The binder covers a patch of loops and a short helical stretch on a bacterial MOSC domain-containing protein, a surface rich in lysine and arginine with some nonpolar side chains among them. The starting design is a 93-residue helical minibinder. Every structure and outcome here is an in silico prediction, with binding estimated from a modelled interface rather than measured.

Target sequence: MRIEKIAYKEERGQPMLEVATSQISLEAGLAGDISGKPGTRQITLLSADVWQEVCAELSEQVPWTVRRANLLVAGVRFKQSDVGRILHIGDVQIEITRETVPCKLMDAQVSGLLAALNKEWRGGVCGRVVAGGNIEVGDNAHWA

Starting binder: HPDKDRIRLLADVLYSIMTGKEPDPDSPRGREIIDKIRELQESGIIDPSADDIAQINQAKDYLQQFLKENGVDIEFDPDDDTEDVDDIRDFLQ

Predicted starting complex, target first:
């Protein structure tokens, strides 16, 4: 598994901001992210492989930031049995908590996107930070 | 607090409308959500003949107005999936 991209939401109603490096903390999630308060949705992860399949199914080049996730992760397919597992990225540890359920607003972005995401947990997963640290694009990740 | 319970119910209503996930009609909470959706449709607050985005915005507008009347000023993100619902639930804790 590898971190392909990192993004955060600085302000409601604004596009996600992509960064090459960041910090992850127990108190604030991904640095600068307004959604990063402690809880089951503190940080969000999307499979790069699954996102590419969704785009192929729709015959569209949809930027991954349309999903508004924090981490784009290559080499993983998230599933319900991943709940409670710990993802390690250097010193960072993230417990997977639940599915990031897509909503009908996805179809306002791209026709058919909701149906494409609404199977096999393609919409990604949420997590909580259990250990903080630095993160950068290209970092390796593994399950505990 | 009865206002907290009503706000939480409306947040669950909004979640159901946004995601398209049907409430469980065999549970007391699921029936409350179904009944509240029907009430909002019958009163004209939510237009069941409108498209999905219009119905979502009608539900968001109603919940936001109800929150303001109860001293809670939450600004909804038009591009957000379910984060607004989670924020409301966290505020009520």
């Amino acid at each position: 598994m590898r971190i392909e991209k990192i993004a955060y939401k600085e302000e409601r109603g604004q596009p996600m901001l992509e960064v090459a490096t960041s910090q992850i903390s127990l108190e604030a999630g991904l640095a600068g992210d307004i959604s990063g308060k402690p809880g089951t949705r503190q940080i969000t992860l999307l499979s790069a492989d699954v996102w590419q399949e969704v785009c192929a199914e729709l015959s569209e080049q949809v930027p991954w930031t349309v999903r508004r996730a924090n981490l784009l992760v290559a080499g993983v397919r998230f599933k319900q049995s991943d709940v409670g597992r710990i993802l390690h990225i250097g010193d960072v540890q993230i417990e997977i908590t639940r599915e990031t359920v897509p909503c009908k607003l996805m179809d306002a972005q791209v026709s058919g996107l909701l149906a494409a995401l609404n199977k096999e947990w393609r919409g990604g997963v949420c997590g909580r930070v259990v250990a903080g640290g630095n993160i950068e694009v290209g970092d390796n990740a593994h399950w505990a | 607090h009865p206002d907290k319970d009503r706000i939480r119910l409306l947040a669950d209503v909004l979640y159901s409308i946004m995601t398209g996930k049907e409430p469980d009609p065999d549970s007391p909470r699921g029936r409350e959500i179904i009944d509240k959706i029907r009430e909002l449709q019958e009163s004209g607050i939510i237009d069941p003949s409108a498209d999905d985005i219009a119905q979502i915005n009608q539900a968001k507008d109603y919940l936001q107005q109800f929150l303001k009347e109860n001293g809670v000023d939450i600004e909804f993100d038009p591009d957000d999936d379910t984060e607004d619902v989670d924020d409301i639930r966290d505020f009520l804790q």

The binder's first and third helices meet the target's V101 to A108 segment. An acidic loop and the fourth helix face the target's K9, R12, K37, R41, R68 and R98. Edits always name binder residues, and each design is compared with the template, the best design so far.

The first design is D52R/D84E. D52 packs against the target's K104 and forms a salt bridge with it, while D84 pairs with the target's R12. Computed binding goes down sharply. The model cannot place this binder with confidence, so new contacts are unknown, though putting a positive charge beside K104 is a plausible cause.

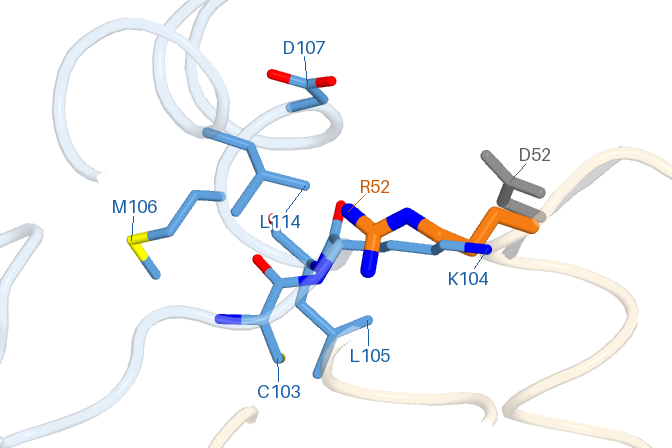
D52R, laid onto the earlier pose near target K104 and L105, with the old side chain gray, the new one orange and target residues blue. In every panel, a dashed line is a polar contact in that particular model; the text follows the consensus of the predictions, so the two can differ.

K21R/D79M changes a lysine resting on the target's V101 and an aspartate lying against its R68. The pair is predicted to be beneficial and becomes the template. R21 keeps V101 and adds a salt bridge to target E99 and a hydrogen bond to N118, while M79 lies on target G13 and Q14. Arginine's broad guanidinium group probably suits these polar partners, although either edit could contribute.

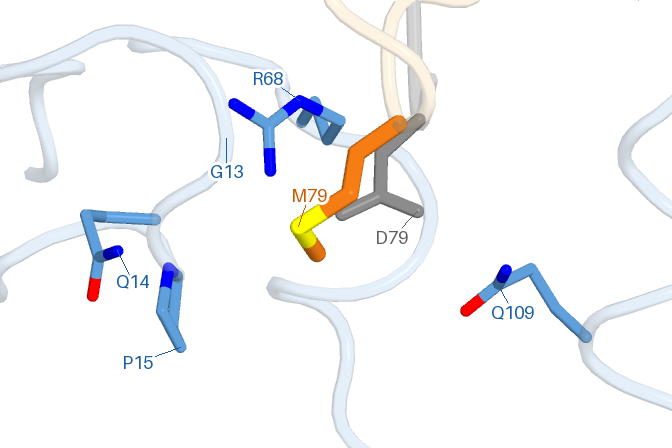
D79M beside target G13, Q14 and R68.

In I17A/P78E, the original residues only graze the target, I17 at K104 and P78 at L105. The predicted effect is negative. A17 still brushes K104, E78 finds no lasting partner, and the binder's E83 loses its salt bridge to target R41. Losing an isoleucine's bulk or a proline's rigidity may loosen the binder itself.

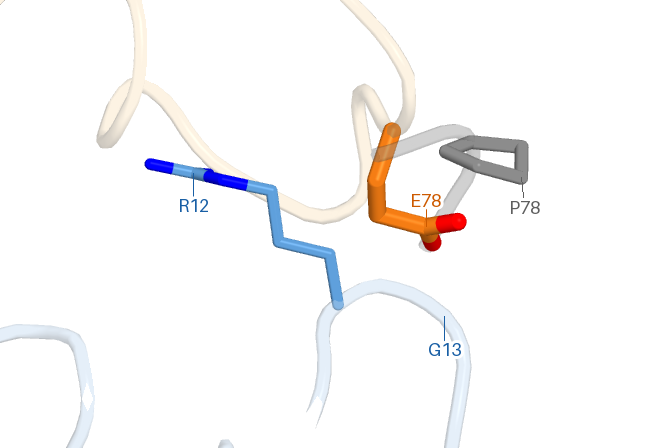
P78E near target R12 and G13.

Next comes S16V/D81P. S16 has no stable contact, whereas D81 pairs with target R67, packs against P102, C103 and M106, and hydrogen-bonds to the C103 backbone. Computed binding goes up, and both edits are kept. V16 stays clear of the target, and P81 trades the aspartate's contacts for packing on L105. Proline may suit this nonpolar spot and steady the start of the fourth helix, but its share is not isolated.

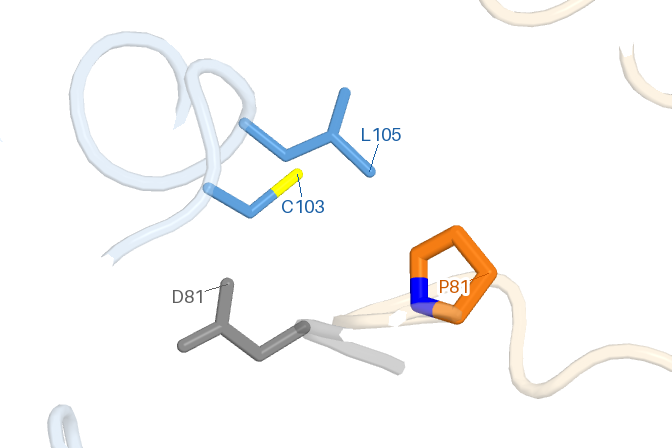
D81P by target C103 and L105, with the old binder laid onto the new pose.

M18A/M79D/E83Q/R89E alters several regions. M18 touches target C103 and shares a backbone hydrogen bond with K104, and M79 now rests on G13 and R68. E83 bridges to K9 and R41 and hydrogen-bonds to S35, while R89 has no regular partner. The predicted effect is positive, making this the template. A18 retains the backbone bond, Q83 retains S35, the restored D79 makes only glancing contacts, and E89 makes none that persist. The binder's P81 gains C103, and D80 and T82 engage R41, although D84 loses R12. A more negative binder may suit this basic surface, but no single edit can be credited.

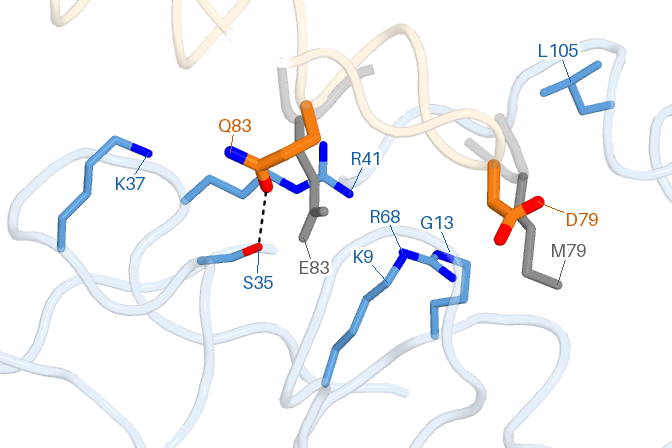
M79D and E83Q among target K9, G13, S35, R41 and R68.

I17L/R21Y/P81L/T82E replaces residues that all meet the target: I17 through a backbone hydrogen bond to K104, R21 at E99, V101 and N118, P81 at C103 and L105, and T82 through a hydrogen bond to R41. The combination is predicted to be strongly deleterious. Y21 loses arginine's partners, L17 and L81 barely reach theirs, and E82 merely leans on R41. The damage may well be shared.

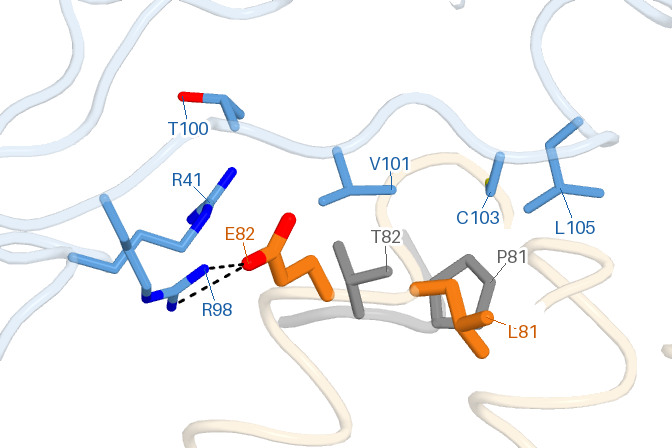
T82E and P81L near target R41, C103 and L105.

With T19Q/I53L, the edits fall on a threonine packed against target V101 and an isoleucine skimming L105 and A108. Computed binding drops a long way. Q19 still covers V101 and L53 still skims L105, so the contacts hardly explain the loss. Both original side chains are beta-branched, and their shape may matter.

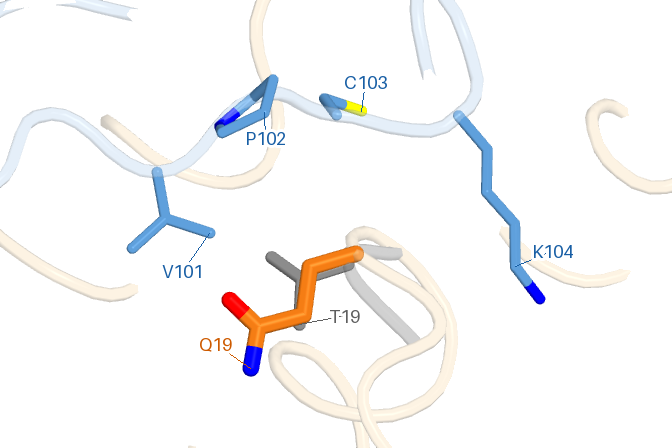
T19Q beside target V101 to K104.

I17W/G20V enlarges two residues beside target K104, which I17 holds through a backbone bond and G20 lightly touches. A large negative effect is predicted. W17 keeps the bond and V20 reaches target L114 and N118, but the binder's D52 loses its salt bridge to K104. The added bulk may disturb the fit around that lysine.

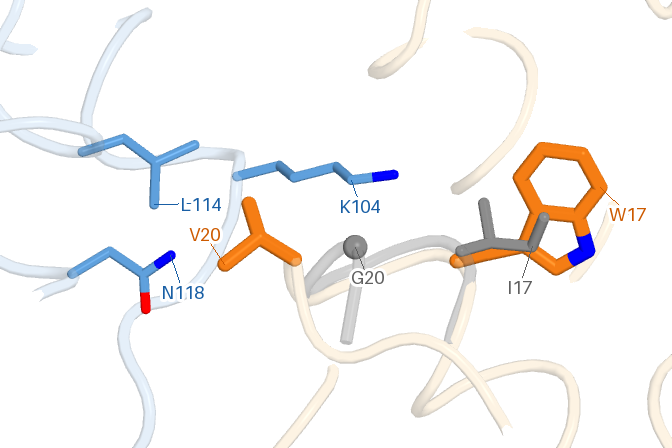
G20V and I17W near target K104, L114 and N118.

A18V/G20R works on the same turn, where A18 bonds backbone to backbone with target K104 and G20 grazes it. This is predicted to be deleterious. V18 keeps the bond and adds C103, while R20 lies against L114 and K104, bringing like charges together. Repulsion is plausible, and glycine may also permit a backbone turn that other residues resist.

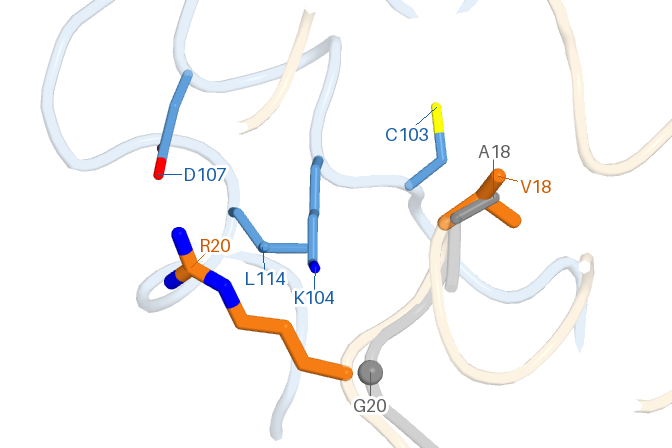
A18V and G20R beside target C103, K104 and L114.

H1G/I88V changes two residues without a consistent hold on the target. Computed binding rises, and the template takes both edits. Neither new residue gains a lasting contact, so the interface offers no explanation.

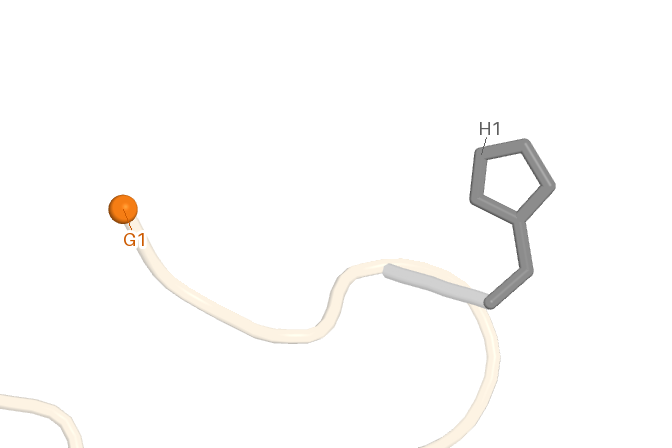
H1G, with the old binder laid onto the new pose and no target residue close enough to draw.

In K60Q/F76L, K60 has no steady partner and F76 only brushes target R12. The predicted effect is negative. Q60 and L76 engage the target no more than before, but the binder's D77 and P78 release target G13, and D79 loses its backbone bond to R68. The phenylalanine may support this loop.

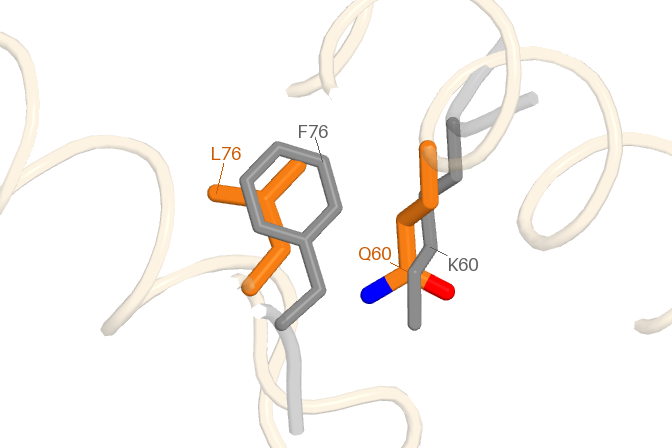
F76L and K60Q, with no target residue close enough to draw.

N57A/F76L pairs the same edit of the phenylalanine near target R12 with one at N57, which lacks stable contact. Computed binding goes down. A57 stays unengaged and L76 still brushes R12, while the binder's I53 leaves target L105 and D77 again loses its bond to G13. That recurrence strengthens the case for F76, without isolating it.

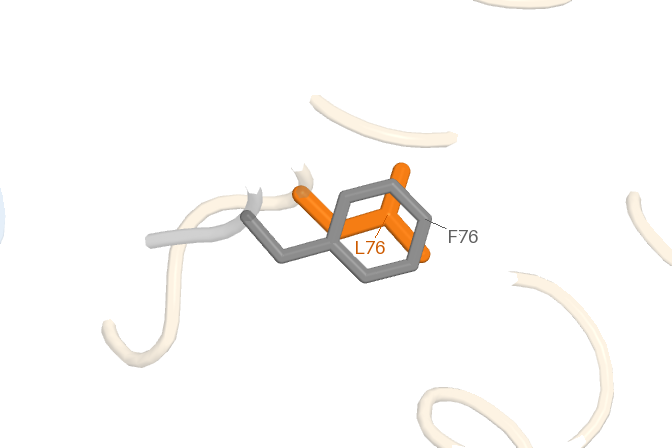
F76L, with no target residue near enough to show.

I17Y/D86E alters the residue whose backbone bonds to target K104 and an aspartate bridging R41 and R98. The pair is predicted to be deleterious. Y17 only grazes K104, and E86 keeps the R98 salt bridge but simply packs against R41. The shorter aspartate may fit better between the arginines.

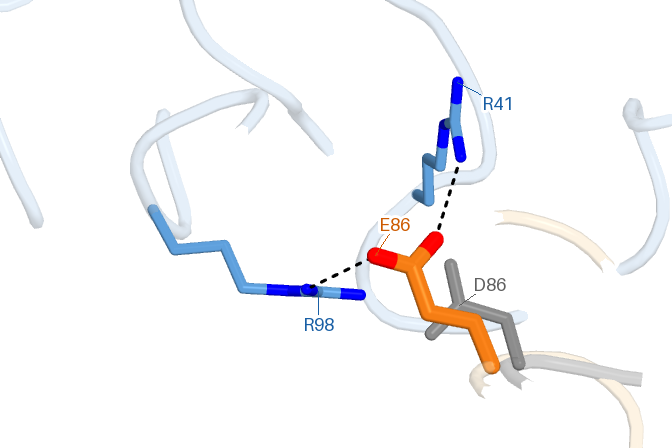
D86E with target R41 and R98.

I53L/P81Y changes two residues that now both rest on target L105, with P81 also touching C103. Computed binding falls steeply. L53 loses steady contact and Y81 keeps only C103, suggesting that L105 is best covered by the original shapes.

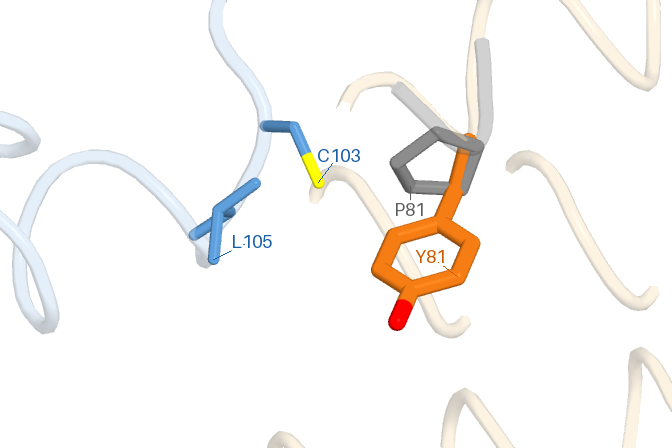
P81Y beside target C103 and L105.

In A18V/P78V, A18 supplies its backbone bond to target K104 and P78 lies on G13. The predicted effect is negative. V18 again adds C103, but V78 comes away, and the binder's D77 loses its packing on R12 and its bond to G13. Proline may hold the loop in shape, or valine may fit poorly at 18.

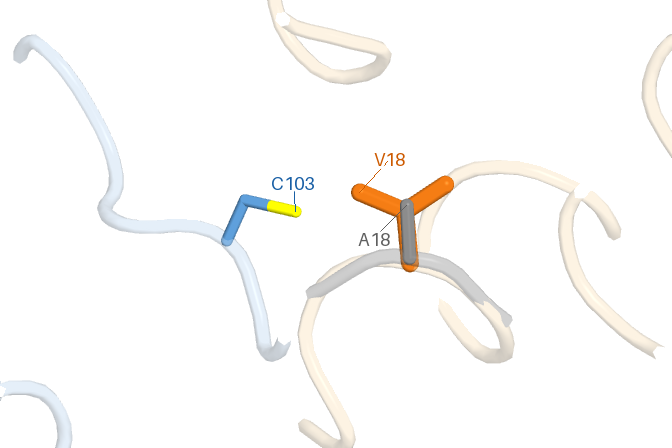
A18V next to target C103.

R21Y/E75T replaces the arginine engaging target E99, V101 and N118, and a glutamate salt-bridged to R12. It is predicted to be highly deleterious. Y21 again finds no stable partner, while T75 keeps its packing and backbone bond to R12 but cannot pair charges. Losing these salt bridges probably explains much of the fall.

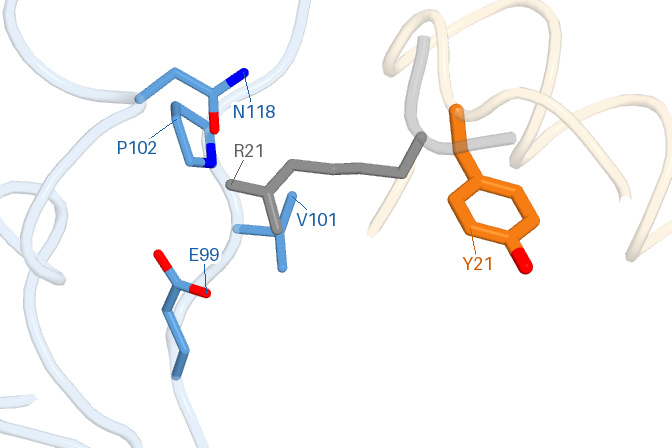
R21Y near target E99, V101 and N118.

The best design overall is the template produced by H1G/I88V. It carries H1G/S16V/M18A/K21R/D81P/E83Q/I88V/R89E, with position 79 back at aspartate. Its modelled interface is confident, and its predicted binding is far better than the starting binder's.

Final binder: GPDKDRIRLLADVLYVIATGREPDPDSPRGREIIDKIRELQESGIIDPSADDIAQINQAKDYLQQFLKENGVDIEFDPDDPTQDVDDVEDFLQ

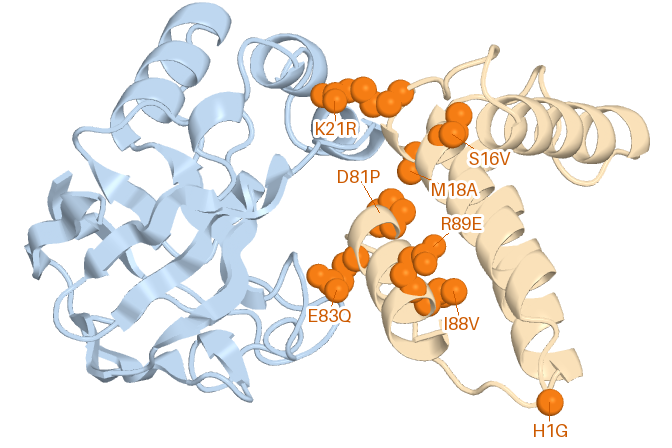
The final complex, with the target pale blue, the binder pale orange and side chains that differ from the start as orange spheres.

Since edits always came in groups, preferences at single positions remain inferences. Around the target's K104, the predictions favor backbone hydrogen bonds from binder I17 and A18, a glycine at 20 and the negative charge of D52. They favor arginine at 21 for target E99 and N118, T19 against V101, and the compact nonpolar shapes of I53 and P81 on L105, alongside I56.

Across the target's basic loops and R98, the predictions favor acidic binder residues at 75, 77, 80, 86, 87 and 90, with neutral hydrogen bonding from T82 and Q83, and F76 and P78 left in place. They argue against positive charge near K104, tyrosine at 21, extra bulk at 20 or 81, and replacing I17. Even mild swaps such as I53L and F76L appear only in designs with weaker predicted binding.